Sequence variants of a minibinder against UPF0235 protein ENI68_04025

The target is UPF0235 protein ENI68_04025 from Gammaproteobacteria.

Target sequence: MTGATFYYWQGKTLVLRLHVQPRASRDEFCGLYGDSLKVRITAPPADGKANRHLRKYLATVFQVPTSRVNLLRGASSRSKQFTIENPRQLPGAIQPPNLKPRA

Starting sequence of the 75-residue minibinder: GPEYSDEEQDEAIMRAERALNRLFRERGRAVEKFGAQDMLSPAELREFIRQQRSKLGGAARFFDYLERVAAEKEQ

Every structure and outcome below reflects a computed view of the interface, not a laboratory measurement.

(1) For the binder in complex with the target, Glu17Leu/Phe34Asp/Phe62Ala is predicted to reduce affinity. The edits fall in helix 1, a loop and helix 3, respectively. Neither this mutant nor the starting design docks reliably, so contacts cannot explain the loss. The starting design remains the template, meaning the best design so far, from which the next mutant is made.

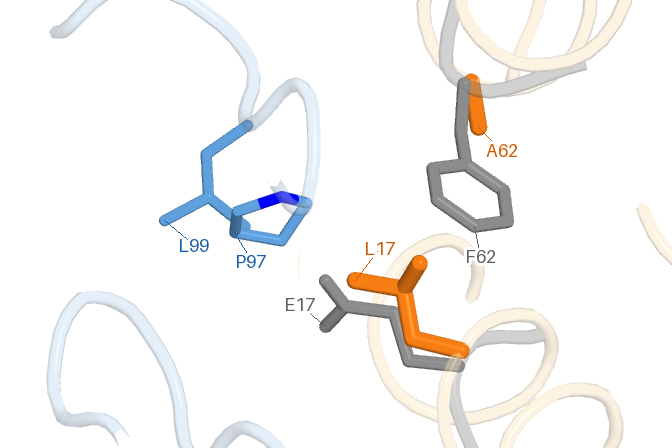
Glu17Leu and Phe62Ala near target Pro97 and Leu99, with the template overlaid on the mutant's pose, old side chains in gray, new ones in orange and target residues in blue. Only one of the repeated predictions is pictured each time, with dashes for its possible hydrogen bonds; the discussion ignores those that don't recur across predictions.

(2) Against the template, Ile13Thr is predicted to give a poorer binder. A hydrophobic side chain in helix 1 becomes smaller and more polar, and the binding mode stays unresolved.

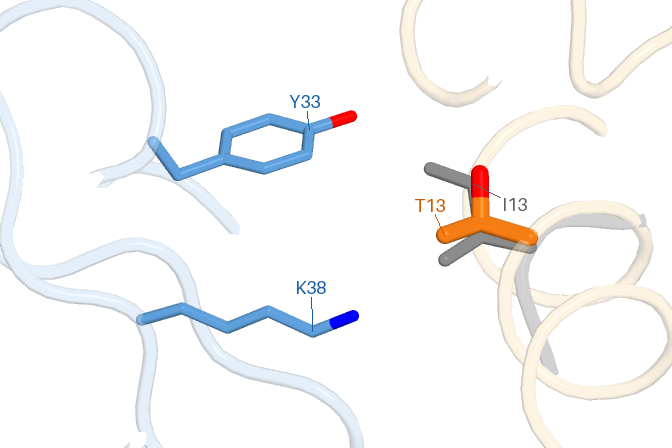
Overlay of Ile13Thr, with target Tyr33 and Lys38.

(3) The computed effect of Glu17Ala is to lower affinity. Helix 1 loses a carboxylate, but there is no dependable complex in which to identify its partners.

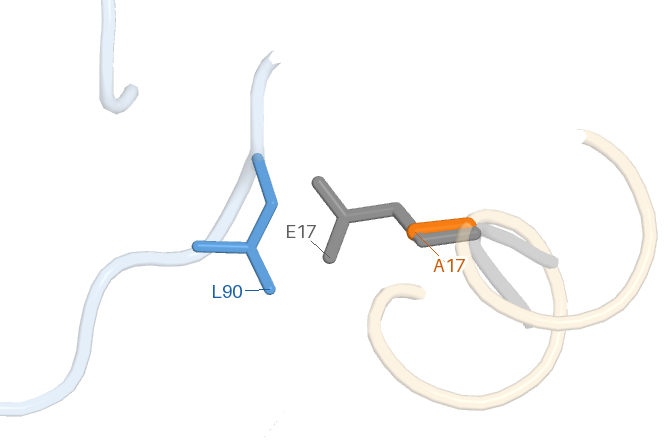
Overlay of Glu17Ala, with target Leu90.

(4) Under Asp10Leu, modelled binding to the target is worse. Exchanging this helix 1 acid for a hydrophobic residue leaves the binder's placement uncertain.

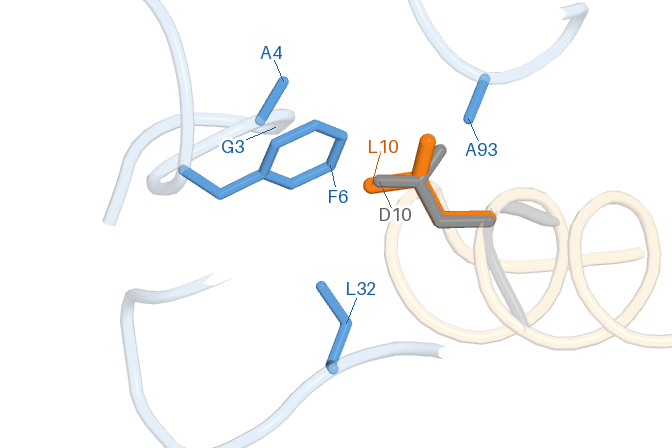
Overlay of Asp10Leu, with target residues including Phe6, Leu32 and Ala93.

(5) The main point about Arg68Leu is that it weakens the predicted interaction. Helix 3 gives up a long, positively charged side chain, and the docking is too uncertain to say why that matters.

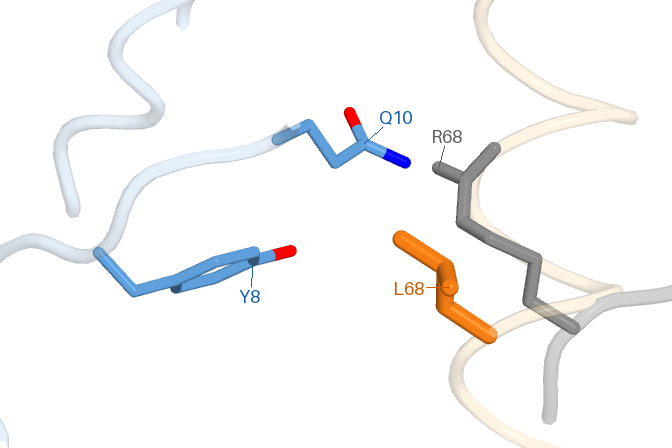
Arg68Leu, with target Tyr8 and Gln10.

(6) In the modelled complex, Asp10Asn is an affinity-reducing change. Asparagine keeps roughly the shape of aspartate without its charge. Since leucine also fares worse here, the charge may be useful, although no reliable contacts support that inference.

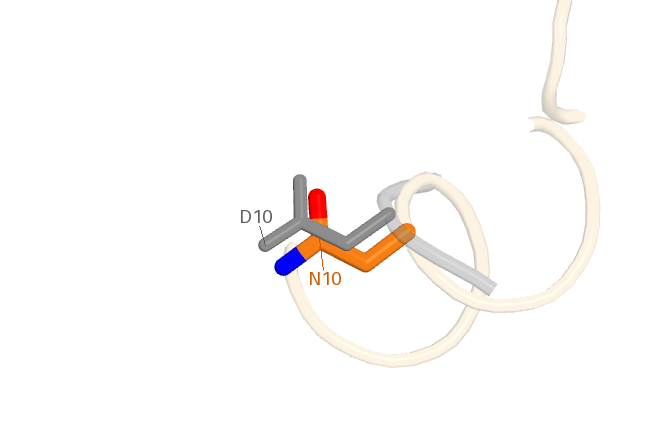
Overlay of Asp10Asn, with no target residue close enough to draw.

(7) Relative to the template, Met14Val is expected to leave a poorer binder. Valine is shorter and, being β-branched, less suited to a helix. Either property could matter in helix 1, but the binder again has no settled position.

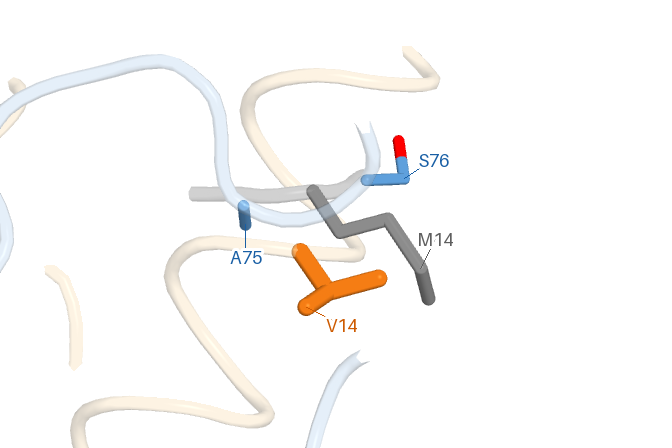
Met14Val, with target Ala75 and Ser76.

(8) What Asp6Ala/Glu17Val/Phe34Tyr does to this binder is lower its predicted affinity. Helix 1 loses two acids and the aromatic loop residue gains a hydroxyl. No trustworthy interface emerges, and the effects cannot be separated.

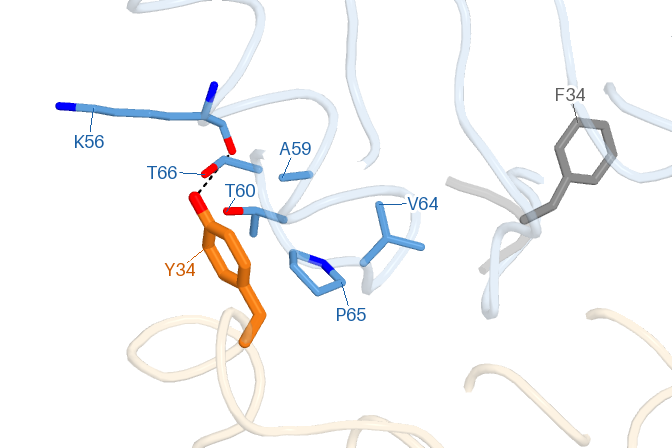
Overlay of Phe34Tyr, with target residues including Lys56, Thr60 and Val64.

(9) With Phe34Leu, binding is computed to be worse. The loop residue stays hydrophobic while losing its ring, and the complex remains too poorly defined to interpret.

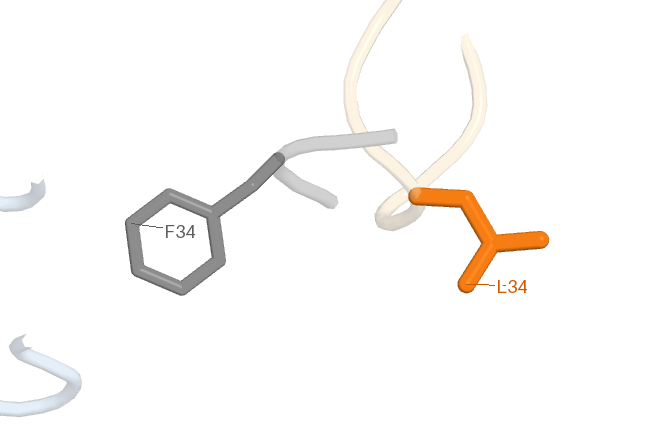
Overlay of Phe34Leu, with no target residue within drawing distance.

(10) The net result of Phe34Glu/Met39Leu/Tyr65Trp is a weaker predicted interaction. Two loop edits accompany a larger aromatic ring in helix 3, with no convincing docking to explain the outcome. The starting design is still the template.

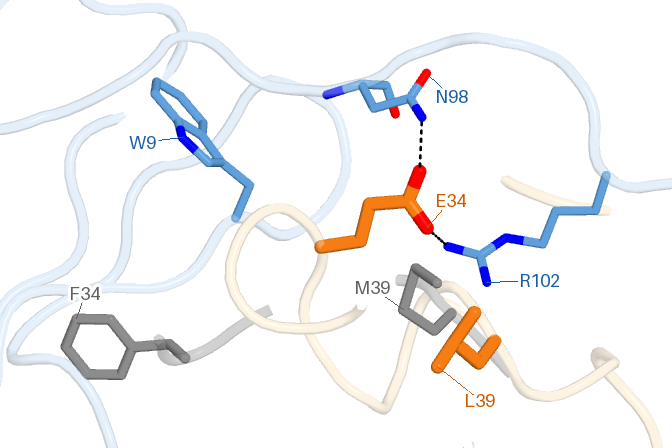
Overlay of Phe34Glu and Met39Leu, with target Trp9, Asn98 and Arg102.

(11) For the binder in complex with the target, Phe34Glu alone is predicted to enhance affinity. The binder now takes a defined position, in which loop residue Glu34 makes a backbone hydrogen bond with target Arg73, despite lying near the like-charged target Asp35. An acid plausibly suits this polar patch better than phenylalanine, tyrosine or leucine. Comparison with mutant 10 suggests that Met39Leu, Tyr65Trp or the pair outweighs the benefit. This mutant becomes the template.

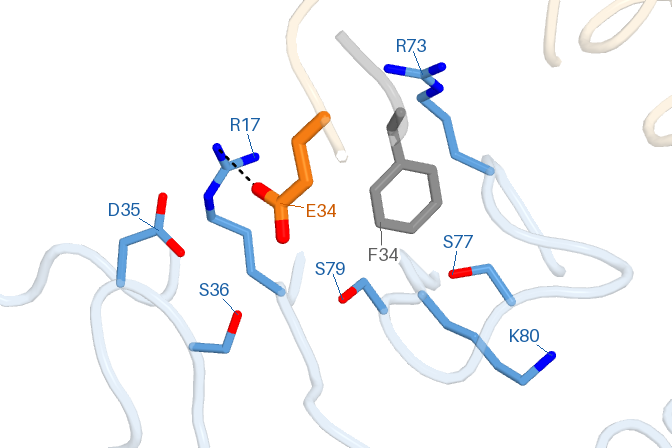
Phe34Glu, with target residues including Arg17, Asp35, Arg73 and Ser79.

(12) Against the new template, Tyr4Leu/Met14Glu/Glu17Gln is predicted to give a far poorer binder. In the template, Met14 rests against target Ala75 and Ser76, while Glu17 lies against target Arg73 and hydrogen-bonds to the backbone of target Gly74 and Ala75. Binder loop residue Tyr4 has no persistent contact. The mutant no longer docks reliably, which casts suspicion on the two helix 1 edits without isolating either. All three are discarded.

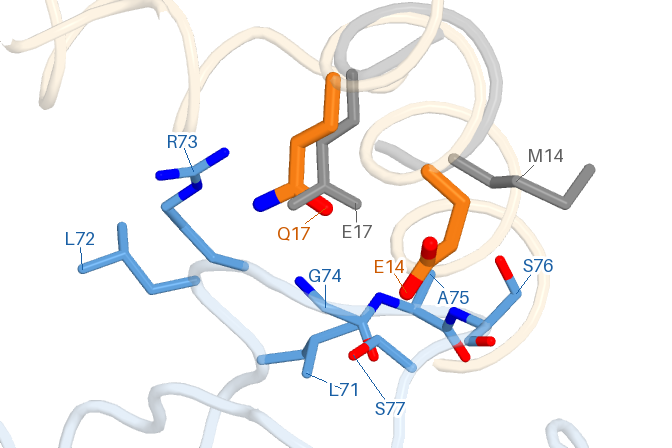
Glu17Gln and Met14Glu laid onto the template's pose, with target Leu71 through Ser77.

(13) The computed effect of Phe24Ala/Glu34Asp/Ala60Gln is to raise affinity. Asp34 keeps the backbone hydrogen bond with target Arg73, adds a salt bridge to target Arg17 and a hydrogen bond to target Ser79, and no longer holds its charge close to target Asp35. Binder positions 24 in helix 1 and 60 in helix 3 make no lasting target contact before or after. The shorter acid may fit better, but the gain belongs to the three edits together, and all pass into the template.

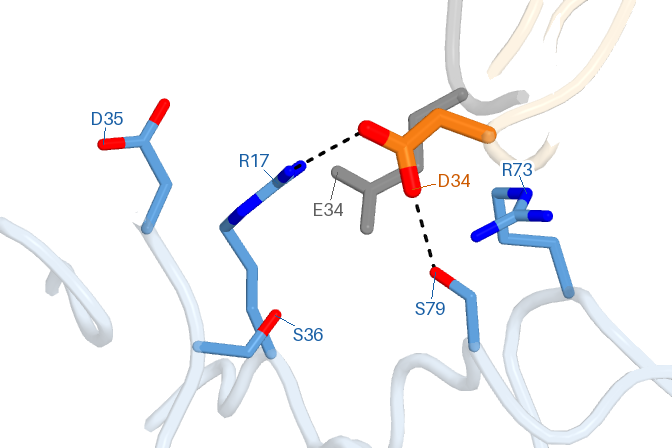
Glu34Asp, with target Arg17, Asp35, Ser36, Arg73 and Ser79.

(14) Under Asp6Phe, predicted binding is better. In helix 1, Asp6 both touches target Arg55 and forms a salt bridge with it, whereas Phe6 keeps only the packing. A flat ring against the arginine may more than repay the lost charge pair. Elsewhere, binder Ile13 gains contact with target Ala75 and binder Asp34 loses its salt bridge to target Arg17, so a shift in seating may also contribute. The edit is carried forward.

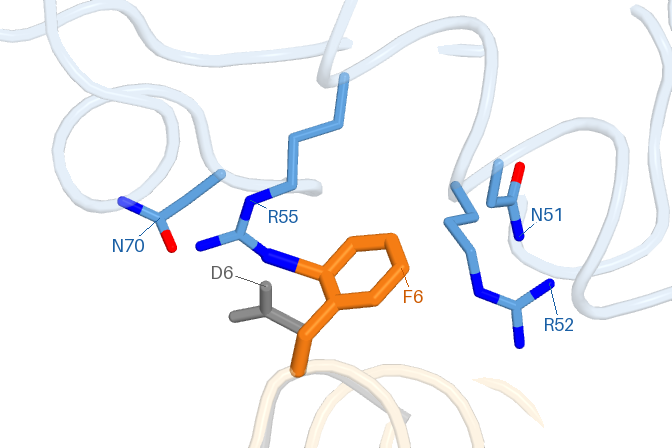
Asp6Phe, with target Asn51, Arg52, Arg55 and Asn70.

(15) The essential point about Ile13Tyr is that it greatly weakens the modelled interaction. Ile13 nestles against target Leu71 and Ala75, and with tyrosine the defined binding mode disappears. This nonpolar site probably lacks room for the ring, while the threonine of mutant 2 may be too small and polar. The template keeps isoleucine.

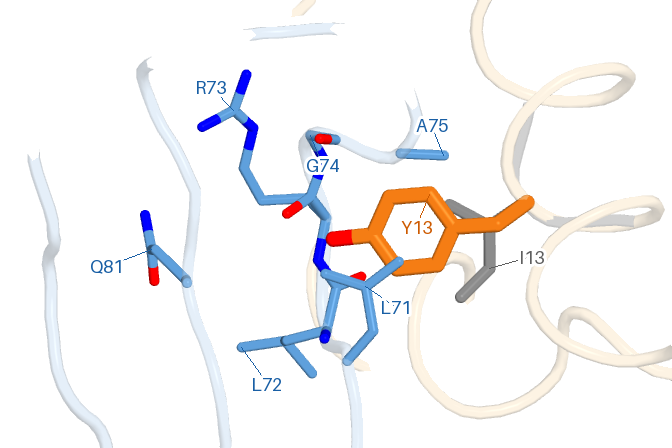
Ile13Tyr laid onto the template's pose, with target Leu71 through Ala75 and Gln81.

(16) In the complex, Glu17Ser is predicted to reduce affinity sharply. In this template, Glu17 forms a salt bridge with target Arg73, lies against target Gly74 and hydrogen-bonds to the backbone of target Gly74 and Ala75. The mutant cannot be placed with confidence. Serine is uncharged and presumably too short to bridge these partners, a reading consistent with the losses in every other mutant that replaces this glutamate. Glu17 stays.

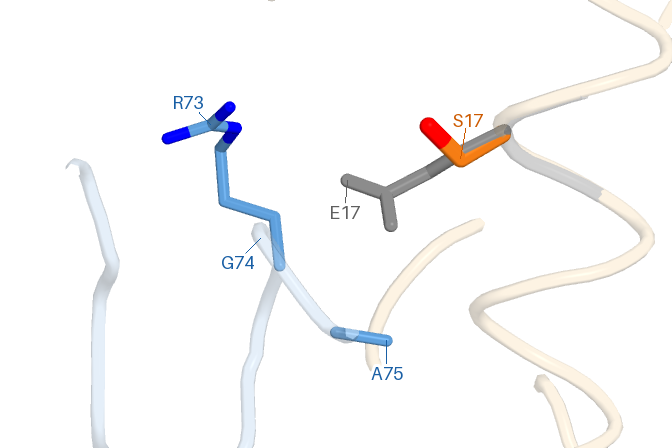
Glu17Ser laid onto the template's pose, with target Arg73, Gly74 and Ala75.

(17) Compared with the template, Phe6Trp is expected to leave a far poorer binder. Tryptophan retains the packing against target Arg55 and also reaches target Ser67 and Asn70, so the contacts do not account for the loss. The larger ring might disturb the seating of helix 1. Phenylalanine is retained.

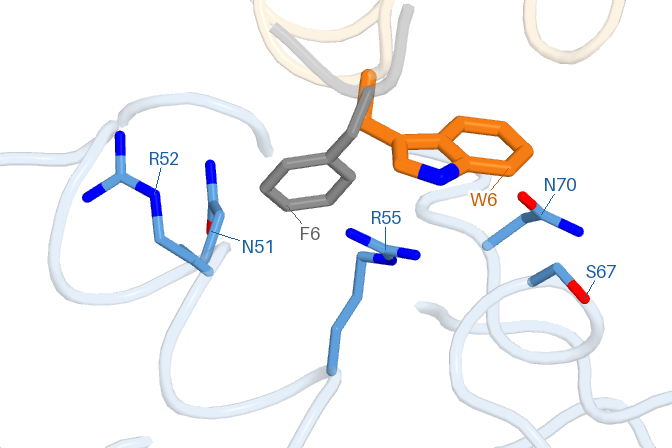
Phe6Trp, with target Asn51, Arg52, Arg55, Ser67 and Asn70.

The best design overall is mutant 14, which differs from the start by Asp6Phe/Phe24Ala/Phe34Asp/Ala60Gln. It is predicted to bind far better than the starting design, through a confidently modelled interface.

Final sequence: GPEYSFEEQDEAIMRAERALNRLARERGRAVEKDGAQDMLSPAELREFIRQQRSKLGGAQRFFDYLERVAAEKEQ

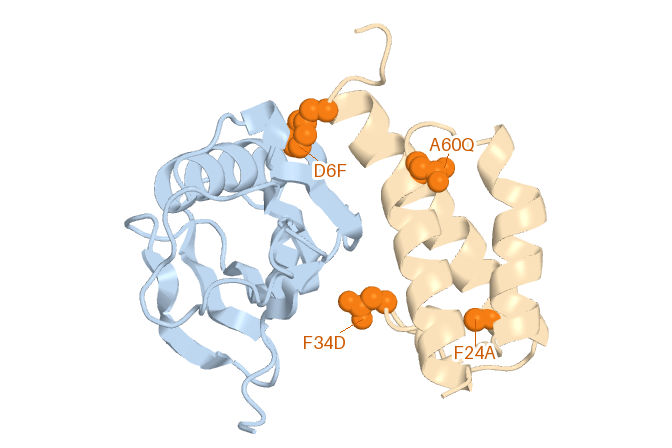
The whole final complex, with the target in pale blue, the binder in pale orange and side chains that differ from the start as orange spheres.

The predictions favor a binder that lays helix 1 along the target's strand and loop from Leu71 to Ser76. On the binder, position 17 calls for glutamate, which reaches both target Arg73 and the adjoining backbone. Position 13 suits a medium aliphatic residue such as isoleucine against target Leu71 and Ala75, flanked by Asp10 against target Leu71 and Met14 against target Ser76. Earlier in the helix, Phe6 lies on target Arg55 and Glu7 pairs with target Arg52.

At binder loop position 34 the predictions favor an acid, and in the final complex Asp34 forms a salt bridge with target Arg73. Helix 3 completes the surface, with Phe62 and Tyr65 against that same arginine, Tyr65 also against target Leu72, Arg61 against target Asn70 and Arg68 against target Gln10. Its preferences are less certain, since only Arg68 is edited alone.

The predictions disfavor removing the acids at binder positions 10 and 17, replacing Met14 with valine or Arg68 with leucine, and leaving a hydrophobic residue at 34. They also disfavor threonine at 13 and, strongly, the larger side chains tyrosine at 13 and tryptophan at 6, even though the tryptophan touches more of the target.